An isoleucine on an exposed strand marks this binding site, with the binder's CDR3 loop gathered around it and a leucine-bearing helix alongside. The target is a DUF1488 domain-containing protein from Bordetella, and the binder is a nanobody of 123 residues.

Target sequence: MDGNSEILIDGHRVICKITQQGDRSFSVAIATSREGLVCGLEQLSWRSAATQNFDTREDAERHARYVLLGICSVRQDGEPVLSVT

Starting nanobody: QVQLVESGGALVQPGGSLRLSCAASGFTVSDYITRWYRQAPGKEREWVAGILGGGGMTSYEDSVKGRFTISRDDARNTVYLQMNSLKPEDTAVYYCAASRVVTGGGYGPSEYWGQGTQVTVSS

Computed backbone of the complex, before any changes:
Amino acid sequence: MDGNSEILIDGHRVICKITQQGDRSFSVAIATSREGLVCGLEQLSWRSAATQNFDTREDAERHARYVLLGICSVRQDGEPVLSVT
Amino acid sequence: QVQLVESGGALVQPGGSLRLSCAASGFTVSDYITRWYRQAPGKEREWVAGILGGGGMTSYEDSVKGRFTISRDDARNTVYLQMNSLKPEDTAVYYCAASRVVTGGGYGPSEYWGQGTQVTVSS
Repeated sequence: MDGNSEILIDGHRVICKITQQGDRSFSVAIATSREGLVCGLEQLSWRSAATQNFDTREDAERHARYVLLGICSVRQDGEPVLSVT
Repeated sequence: QVQLVESGGALVQPGGSLRLSCAASGFTVSDYITRWYRQAPGKEREWVAGILGGGGMTSYEDSVKGRFTISRDDARNTVYLQMNSLKPEDTAVYYCAASRVVTGGGYGPSEYWGQGTQVTVSS
């Protein structure tokens, strides 16, 4: 089953989506949306937040939290600014 | 009621040290990502450091690495920013902010801000 983690930063929702691609394959994607906009998750511009898929949901969830920690800010155009660490 | 209260801001000389505190009530800091920001007059607010609730991972803006340390005391429900080797360009109002990580269909996301504490580094 797919799952999402999100935070609110700089007036934007930053959402990480975990998608099961196979029995032992989980992908992590990220999207942003301005707070207050009513739209479905499928309408967002998703892009990969990892260079590889993960064998377990737990590993993908851990990676998603790492990605969310790495978001320093979100620009007015919705572009997330990542930490350099 | 969720509240974040910063404290510890002061006037210090260049090269000095300060520890800022961000005391949280109404939520558990280990469930949130807590960040410090700063804003100097006439400038945009900038991110300084962050700490992940679970696991305690940290990150820092390049100009403060090696001088600033973010930490968390779960027993006191407080996040700290230890600032060493302070420079005049560190002069700013420092804000803590907390972003709730929402997993699944629970509560919506939230972001909370403190009111700020003034740090002045002057010779």

Numbering is sequential along each chain and follows no antibody scheme. At the start, CDR3 meets the target's strand around that isoleucine, I7, while CDR1 and CDR2 cover the target's L68 and L69, and the framework reaches its C72. All structures and changes in binding here are computed, not measured.

Problem: Would T to I at position 34, in CDR1, make the binder better?

Solution: Probably, yes; predicted binding improves, and I34 is carried forward. Neither side chain touches the target steadily, and the binder's E111 even loses its packing against the target's I9, so the contacts do not explain the gain. Isoleucine may suit the nanobody's own fold better.

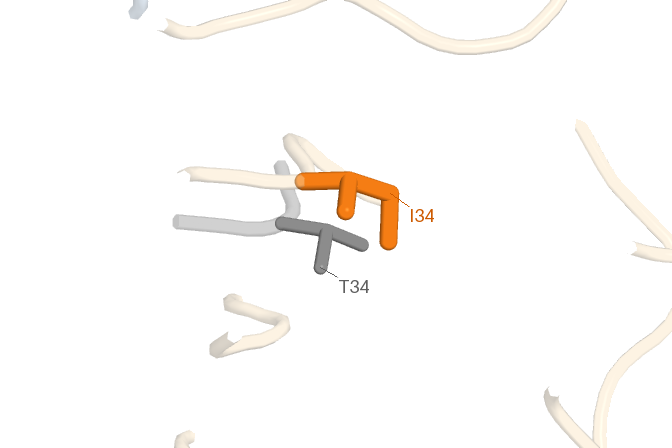
T to I at position 34, with the old side chain gray and the new one orange; target residues, blue in close-ups, are too distant to appear. Throughout, dashed lines are the polar contacts of just the one model drawn; the text follows the consensus of the predictions, so the two can differ.

Problem: Is the effect of S to N at position 99, in CDR3, on affinity positive, negative, or null?

Solution: Positive, as modelled, so N99 joins the best design so far. Both residues rest against the target's I7, but asparagine also hydrogen-bonds to the backbone of its L8, a bond that serine makes at the start but lacks once I34 is in place. The longer side chain may span that gap more easily. The binder's M57 also regains contact with the target's L69.

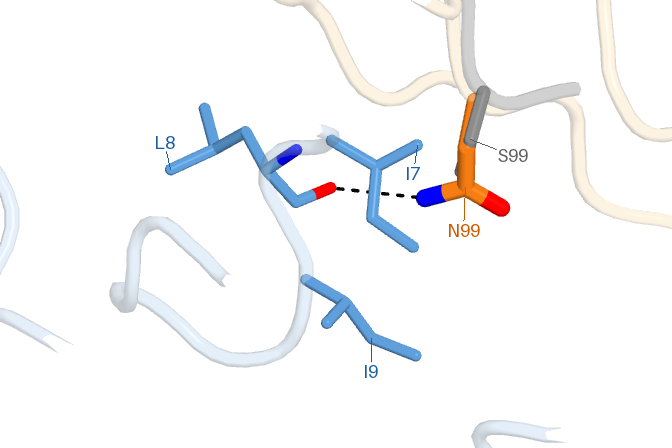
S to N at position 99, with the target's I7, L8 and I9.

Problem: Does the variant with V to R at position 102, in CDR3, hold on to the target more tightly?

Solution: Seemingly not; its predicted grip loosens greatly. Arginine keeps the backbone hydrogen bond to the target's E6, adds a salt bridge to it, and lies against E6 and L8. However, the binder's P109 parts from the target's E6 and I7, and the binder's S59 loses a hydrogen bond to the target's S83. These losses appear to outweigh an attractive charge pair.

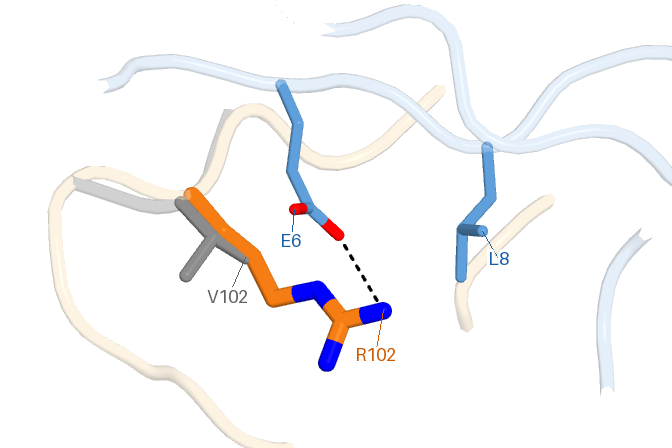
V to R at position 102, with the target's E6 and L8.

Problem: What's the effect of V to A at position 101, in CDR3, on binding to the target?

Solution: Negative, and strongly so in the prediction. Valine nestles against the target's I7, whereas with alanine the nanobody cannot be placed reliably on the target. A lone methyl group is probably too small to cover this hydrophobic spot.

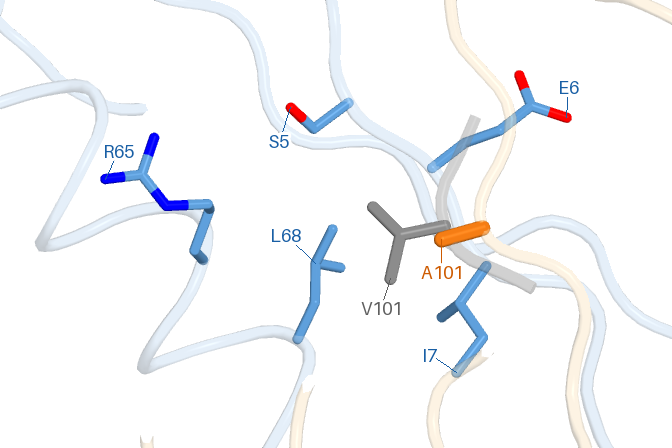
V to A at position 101, with the target's E6, I7, R65 and L68.

Problem: Would E to Y at position 111, in CDR3, make the binder better?

Solution: Probably not; predicted binding looks worse. Glutamate sits near the like charge of the target's D10, yet hydrogen-bonds to that residue's backbone. Tyrosine removes the repulsion and leans on the target's L8 and I9, but gives up the bond, which may be worth more.

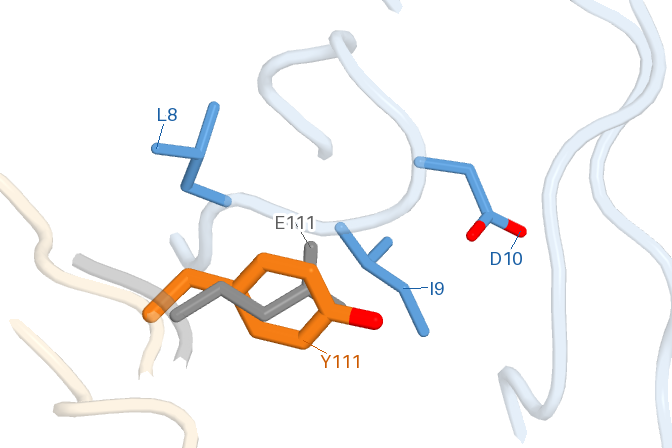
E to Y at position 111, with the target's L8, I9 and D10.

Problem: Is the effect of V to F at position 102 on affinity positive, negative, or null?

Solution: Negative, by prediction. The backbone bond to the target's E6 survives, and the ring adds contact with that residue, so the contacts leave the decline unexplained. Perhaps compact, branched valine supports an extended backbone better than either phenylalanine or arginine.

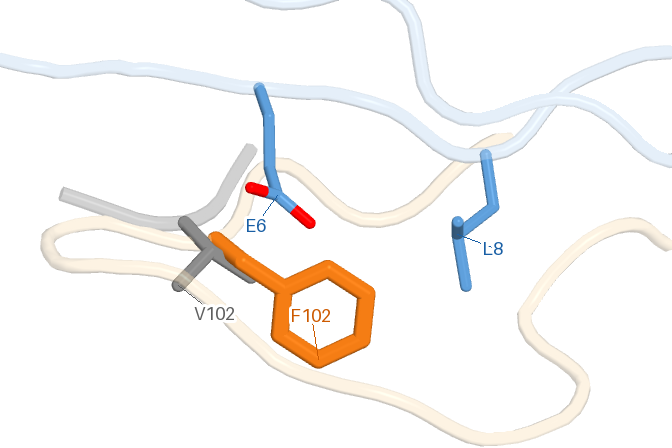
V to F at position 102, with the target's E6 and L8.

Problem: Does the variant with M to I at position 57, in CDR2, hold on more tightly?

Solution: Seemingly not; its modelled grip is far looser. Methionine lies across Y66 and L69 on the target's helix, while isoleucine finds no lasting contact. Both are hydrophobic, so the difference probably lies in methionine's reach and flexibility.

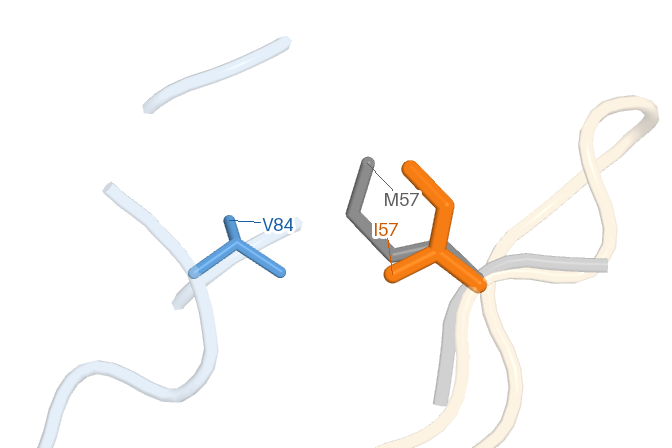
M to I at position 57, with the old binder laid onto the new pose and the target's V84 drawn.

Problem: What's the effect on binding of G to M at position 50 and M to D at position 57, in CDR2, plus V to E at position 101?

Solution: Negative, with a large predicted loss and no trustworthy placement of the binder. Beforehand, the binder's G50 grazes the target's L69, M57 covers its Y66 and L69, and V101 covers its I7. Acids probably suit these oily surfaces poorly, and methionine may crowd position 50, but no single substitution can be blamed.

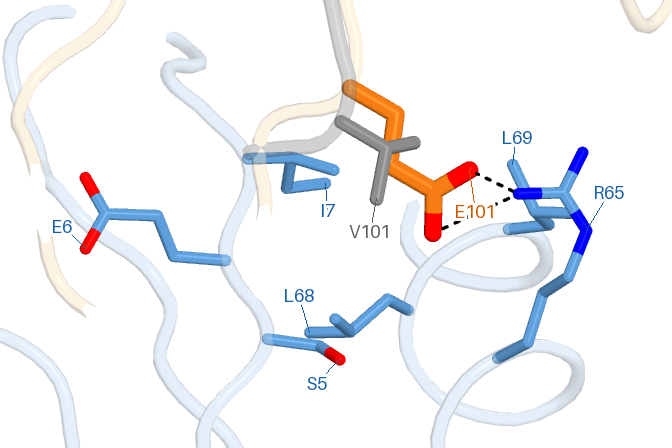
V to E at position 101, with the target's I7, R65, L68 and L69.

Problem: Would I to V at position 33, in CDR1, make the binder better?

Solution: Probably not; it is expected to bind less well. Isoleucine touches the target's L68 and L69, but valine, one carbon smaller, reaches only L69. The binder's M57 also loses its contact with that leucine, suggesting that the side chains over this helix depend on one another.

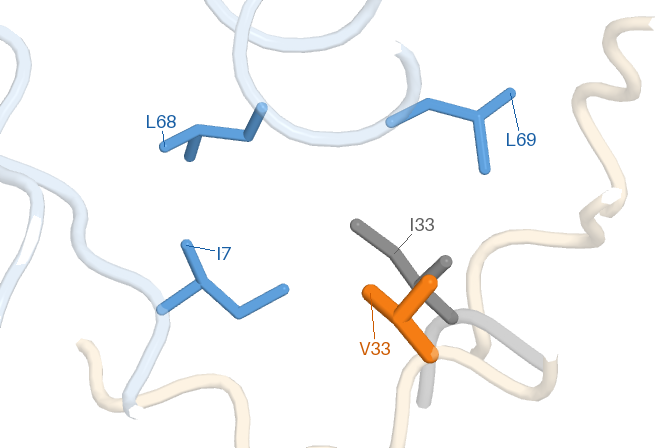
I to V at position 33, with the target's I7, L68 and L69.

Problem: Is the effect of I to L at position 33 with R to Y at position 35, both in CDR1, positive, negative, or null?

Solution: Negative; predicted affinity falls sharply, and no dependable bound arrangement emerges. In the best design so far, I33 covers the target's helix leucines while R35 hydrogen-bonds to the target's backbone at L68, L69 and I71. Tyrosine is unlikely to reproduce arginine's fan of hydrogen bond donors, although leucine's different shape may also contribute.

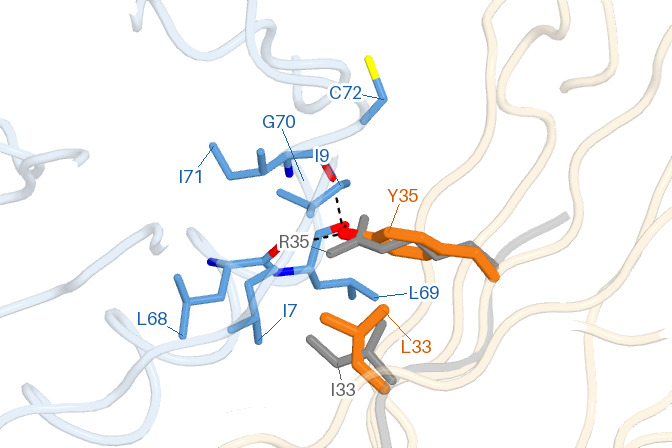
R to Y at position 35 and I to L at position 33, with the target's I9, L68, L69 and I71.

Problem: Does the design with I to M at position 33, V to T at position 102 and T to G at position 103 hold on more tightly?

Solution: Seemingly not; its computed grip weakens greatly. Locally, little changes: methionine still covers the target's L68 and L69, threonine keeps the backbone bond to its E6 and adds packing there, and glycine still brushes its N4, though no longer S5. Elsewhere, the binder's P109 leaves the target's E6 and I7, and the bond from the binder's S59 to the target's S83 disappears. The fit may shift as a whole, with the responsible substitution unclear.

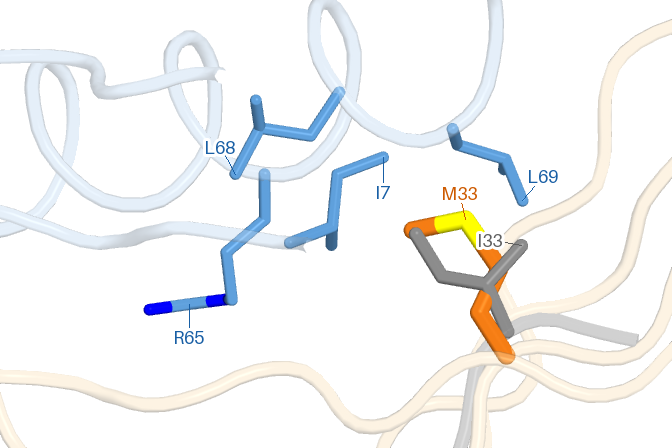
I to M at position 33, with the target's I7, R65, L68 and L69.

Problem: What's the effect on binding of P to L at position 109, S to R at position 110 and E to K at position 111, all in CDR3?

Solution: Negative. The predicted loss is large, and the binder's position becomes uncertain. The design replaces a proline resting along the target's E6, I7 and L8, a serine skimming its L8, and the glutamate bonded to its D10 backbone. Positive charge might seem suited to this acidic stretch, but it apparently cannot make up for what is removed.

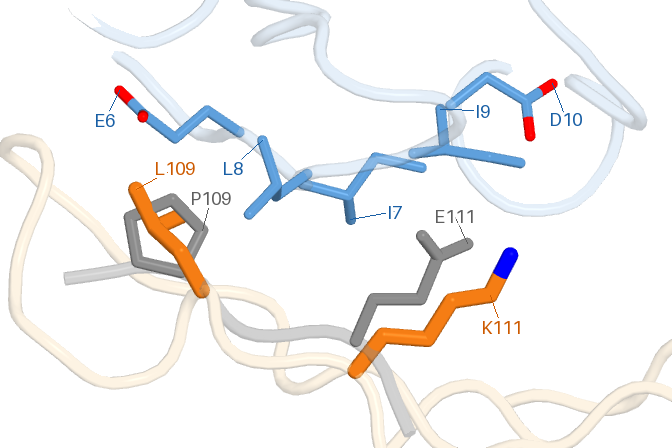
P to L at position 109 and E to K at position 111, with the target's E6 through D10.

Problem: Would S to Q at position 110 make the binder better?

Solution: Probably not; predicted binding looks about unchanged, and serine stays. Serine only skims the target's L8, and glutamine makes no stable contact, so there seems to be little at stake in this exchange.

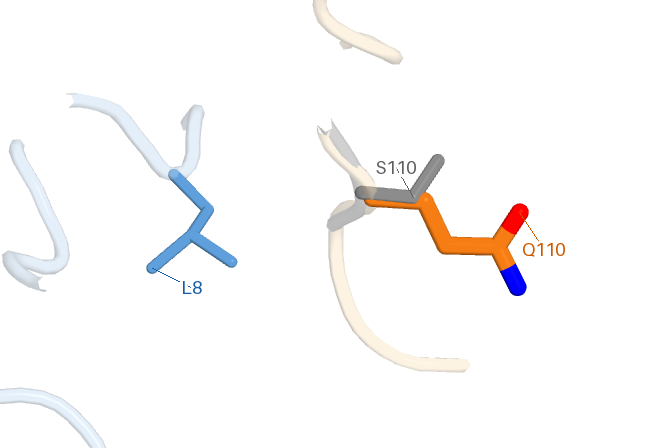
S to Q at position 110, with the target's L8.

Problem: Is the effect of G to K at position 104, in CDR3, on affinity positive, negative, or null?

Solution: Negative, as computed. Glycine lightly touches the target's N4, while lysine rests against its D2 without forming a salt bridge. The binder's E111 gains contact with the target's L8, but the binder's S59 loses its bond to the target's S83. That loss, or reduced backbone freedom in the loop, may account for the decline.

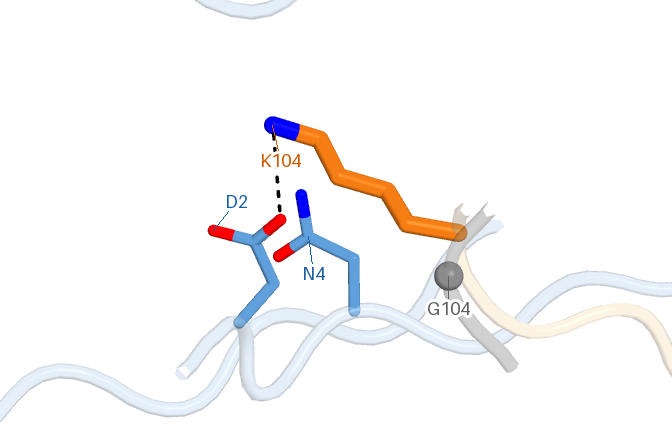
G to K at position 104, with the target's D2 and N4.

Problem: Does the design with S to D at position 30, in CDR1, plus L to D at position 52 and G to D at position 55, in CDR2, hold on more tightly?

Solution: Seemingly yes; predicted binding improves, and all three aspartates enter the best design so far. Leucine at position 52, which by now lies against the target's R65, gives way to an aspartate that forms a salt bridge with it. Positions 30 and 55 have no steady contact before or after. The charge pair is a plausible cause, but it is not tested alone.

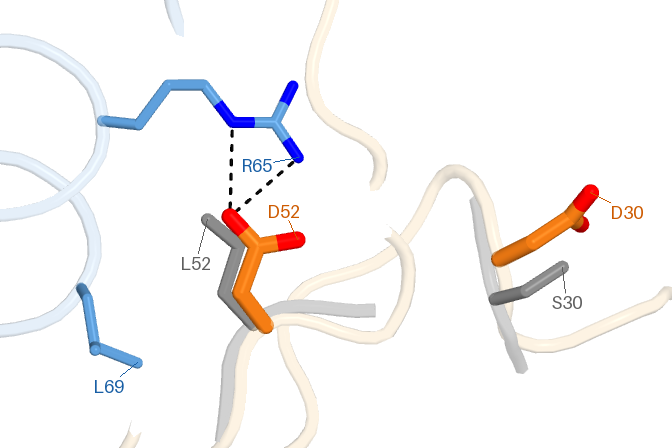
L to D at position 52 and S to D at position 30, with the target's R65 and L69.

Problem: What's the effect on binding of V to I at position 29, in CDR1, with G to R at position 108, in CDR3?

Solution: Positive in the prediction, and both substitutions are kept. Neither position touches the target consistently in either form, though the binder's E111 recovers its hydrogen bond to the backbone of the target's D10. The benefit may be indirect, through loop shape, and cannot be assigned to either substitution.

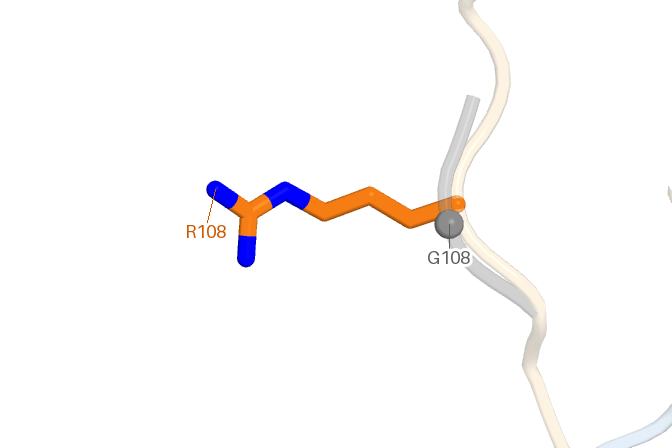
G to R at position 108, with no target residue near enough to be drawn.

Problem: Would T to A at position 58, in CDR2, with V to A at position 101 and S to G at position 110 make the binder better?

Solution: Probably not; predicted binding looks far worse. Position 58 still grazes the target's L69, and position 110 loses a faint touch on its L8. Valine at position 101 sits against the target's I7 and R65, whereas alanine merely brushes its E6 and R65. Since that substitution is also very damaging alone, it is the likeliest cause.

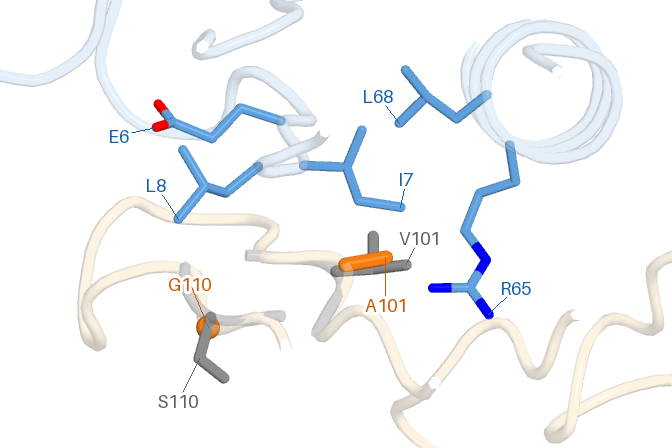
V to A at position 101 and S to G at position 110, with the target's E6, I7, L8 and R65.

The best design overall carries I29, D30, I34, D52, D55, N99 and R108. It is predicted to bind far better than the starting nanobody, with moderate confidence in the modelled interface.

Final sequence: QVQLVESGGALVQPGGSLRLSCAASGFTIDDYIIRWYRQAPGKEREWVAGIDGGDGMTSYEDSVKGRFTISRDDARNTVYLQMNSLKPEDTAVYYCAANRVVTGGGYRPSEYWGQGTQVTVSS

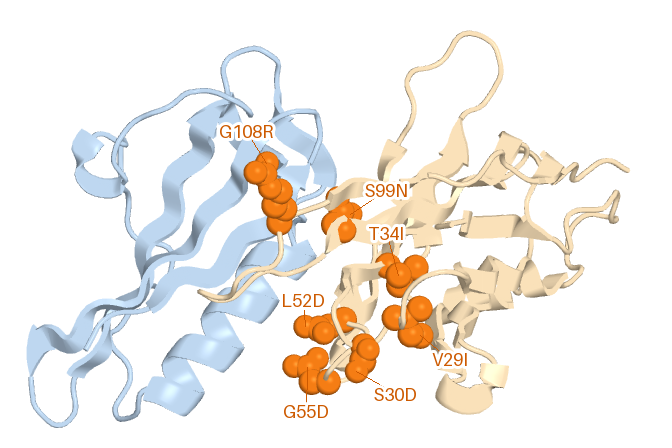
The whole final complex, with the target pale blue, the binder pale orange and the side chains that differ from the start as orange spheres.

Along the target's strand, the predictions favor a closely fitted CDR3: valine at position 101 against the target's I7, asparagine at 99 reaching its L8 backbone, compact valine at 102 pairing with its E6 backbone, and glutamate at 111 bonding to its D10 backbone. Over the helix, they favor hydrophobic side chains with enough reach, namely isoleucine at 33 and methionine at 57. Combined substitutions give less direct support for the binder's R35 and P109, and for an aspartate at 52 facing the target's R65.

Positions outside the contact surface can also improve predicted binding. The changes to avoid are shortening the hydrophobic side chains that carry the interface, adding bulk at 102 or 104, and trading an established hydrogen bond for new packing.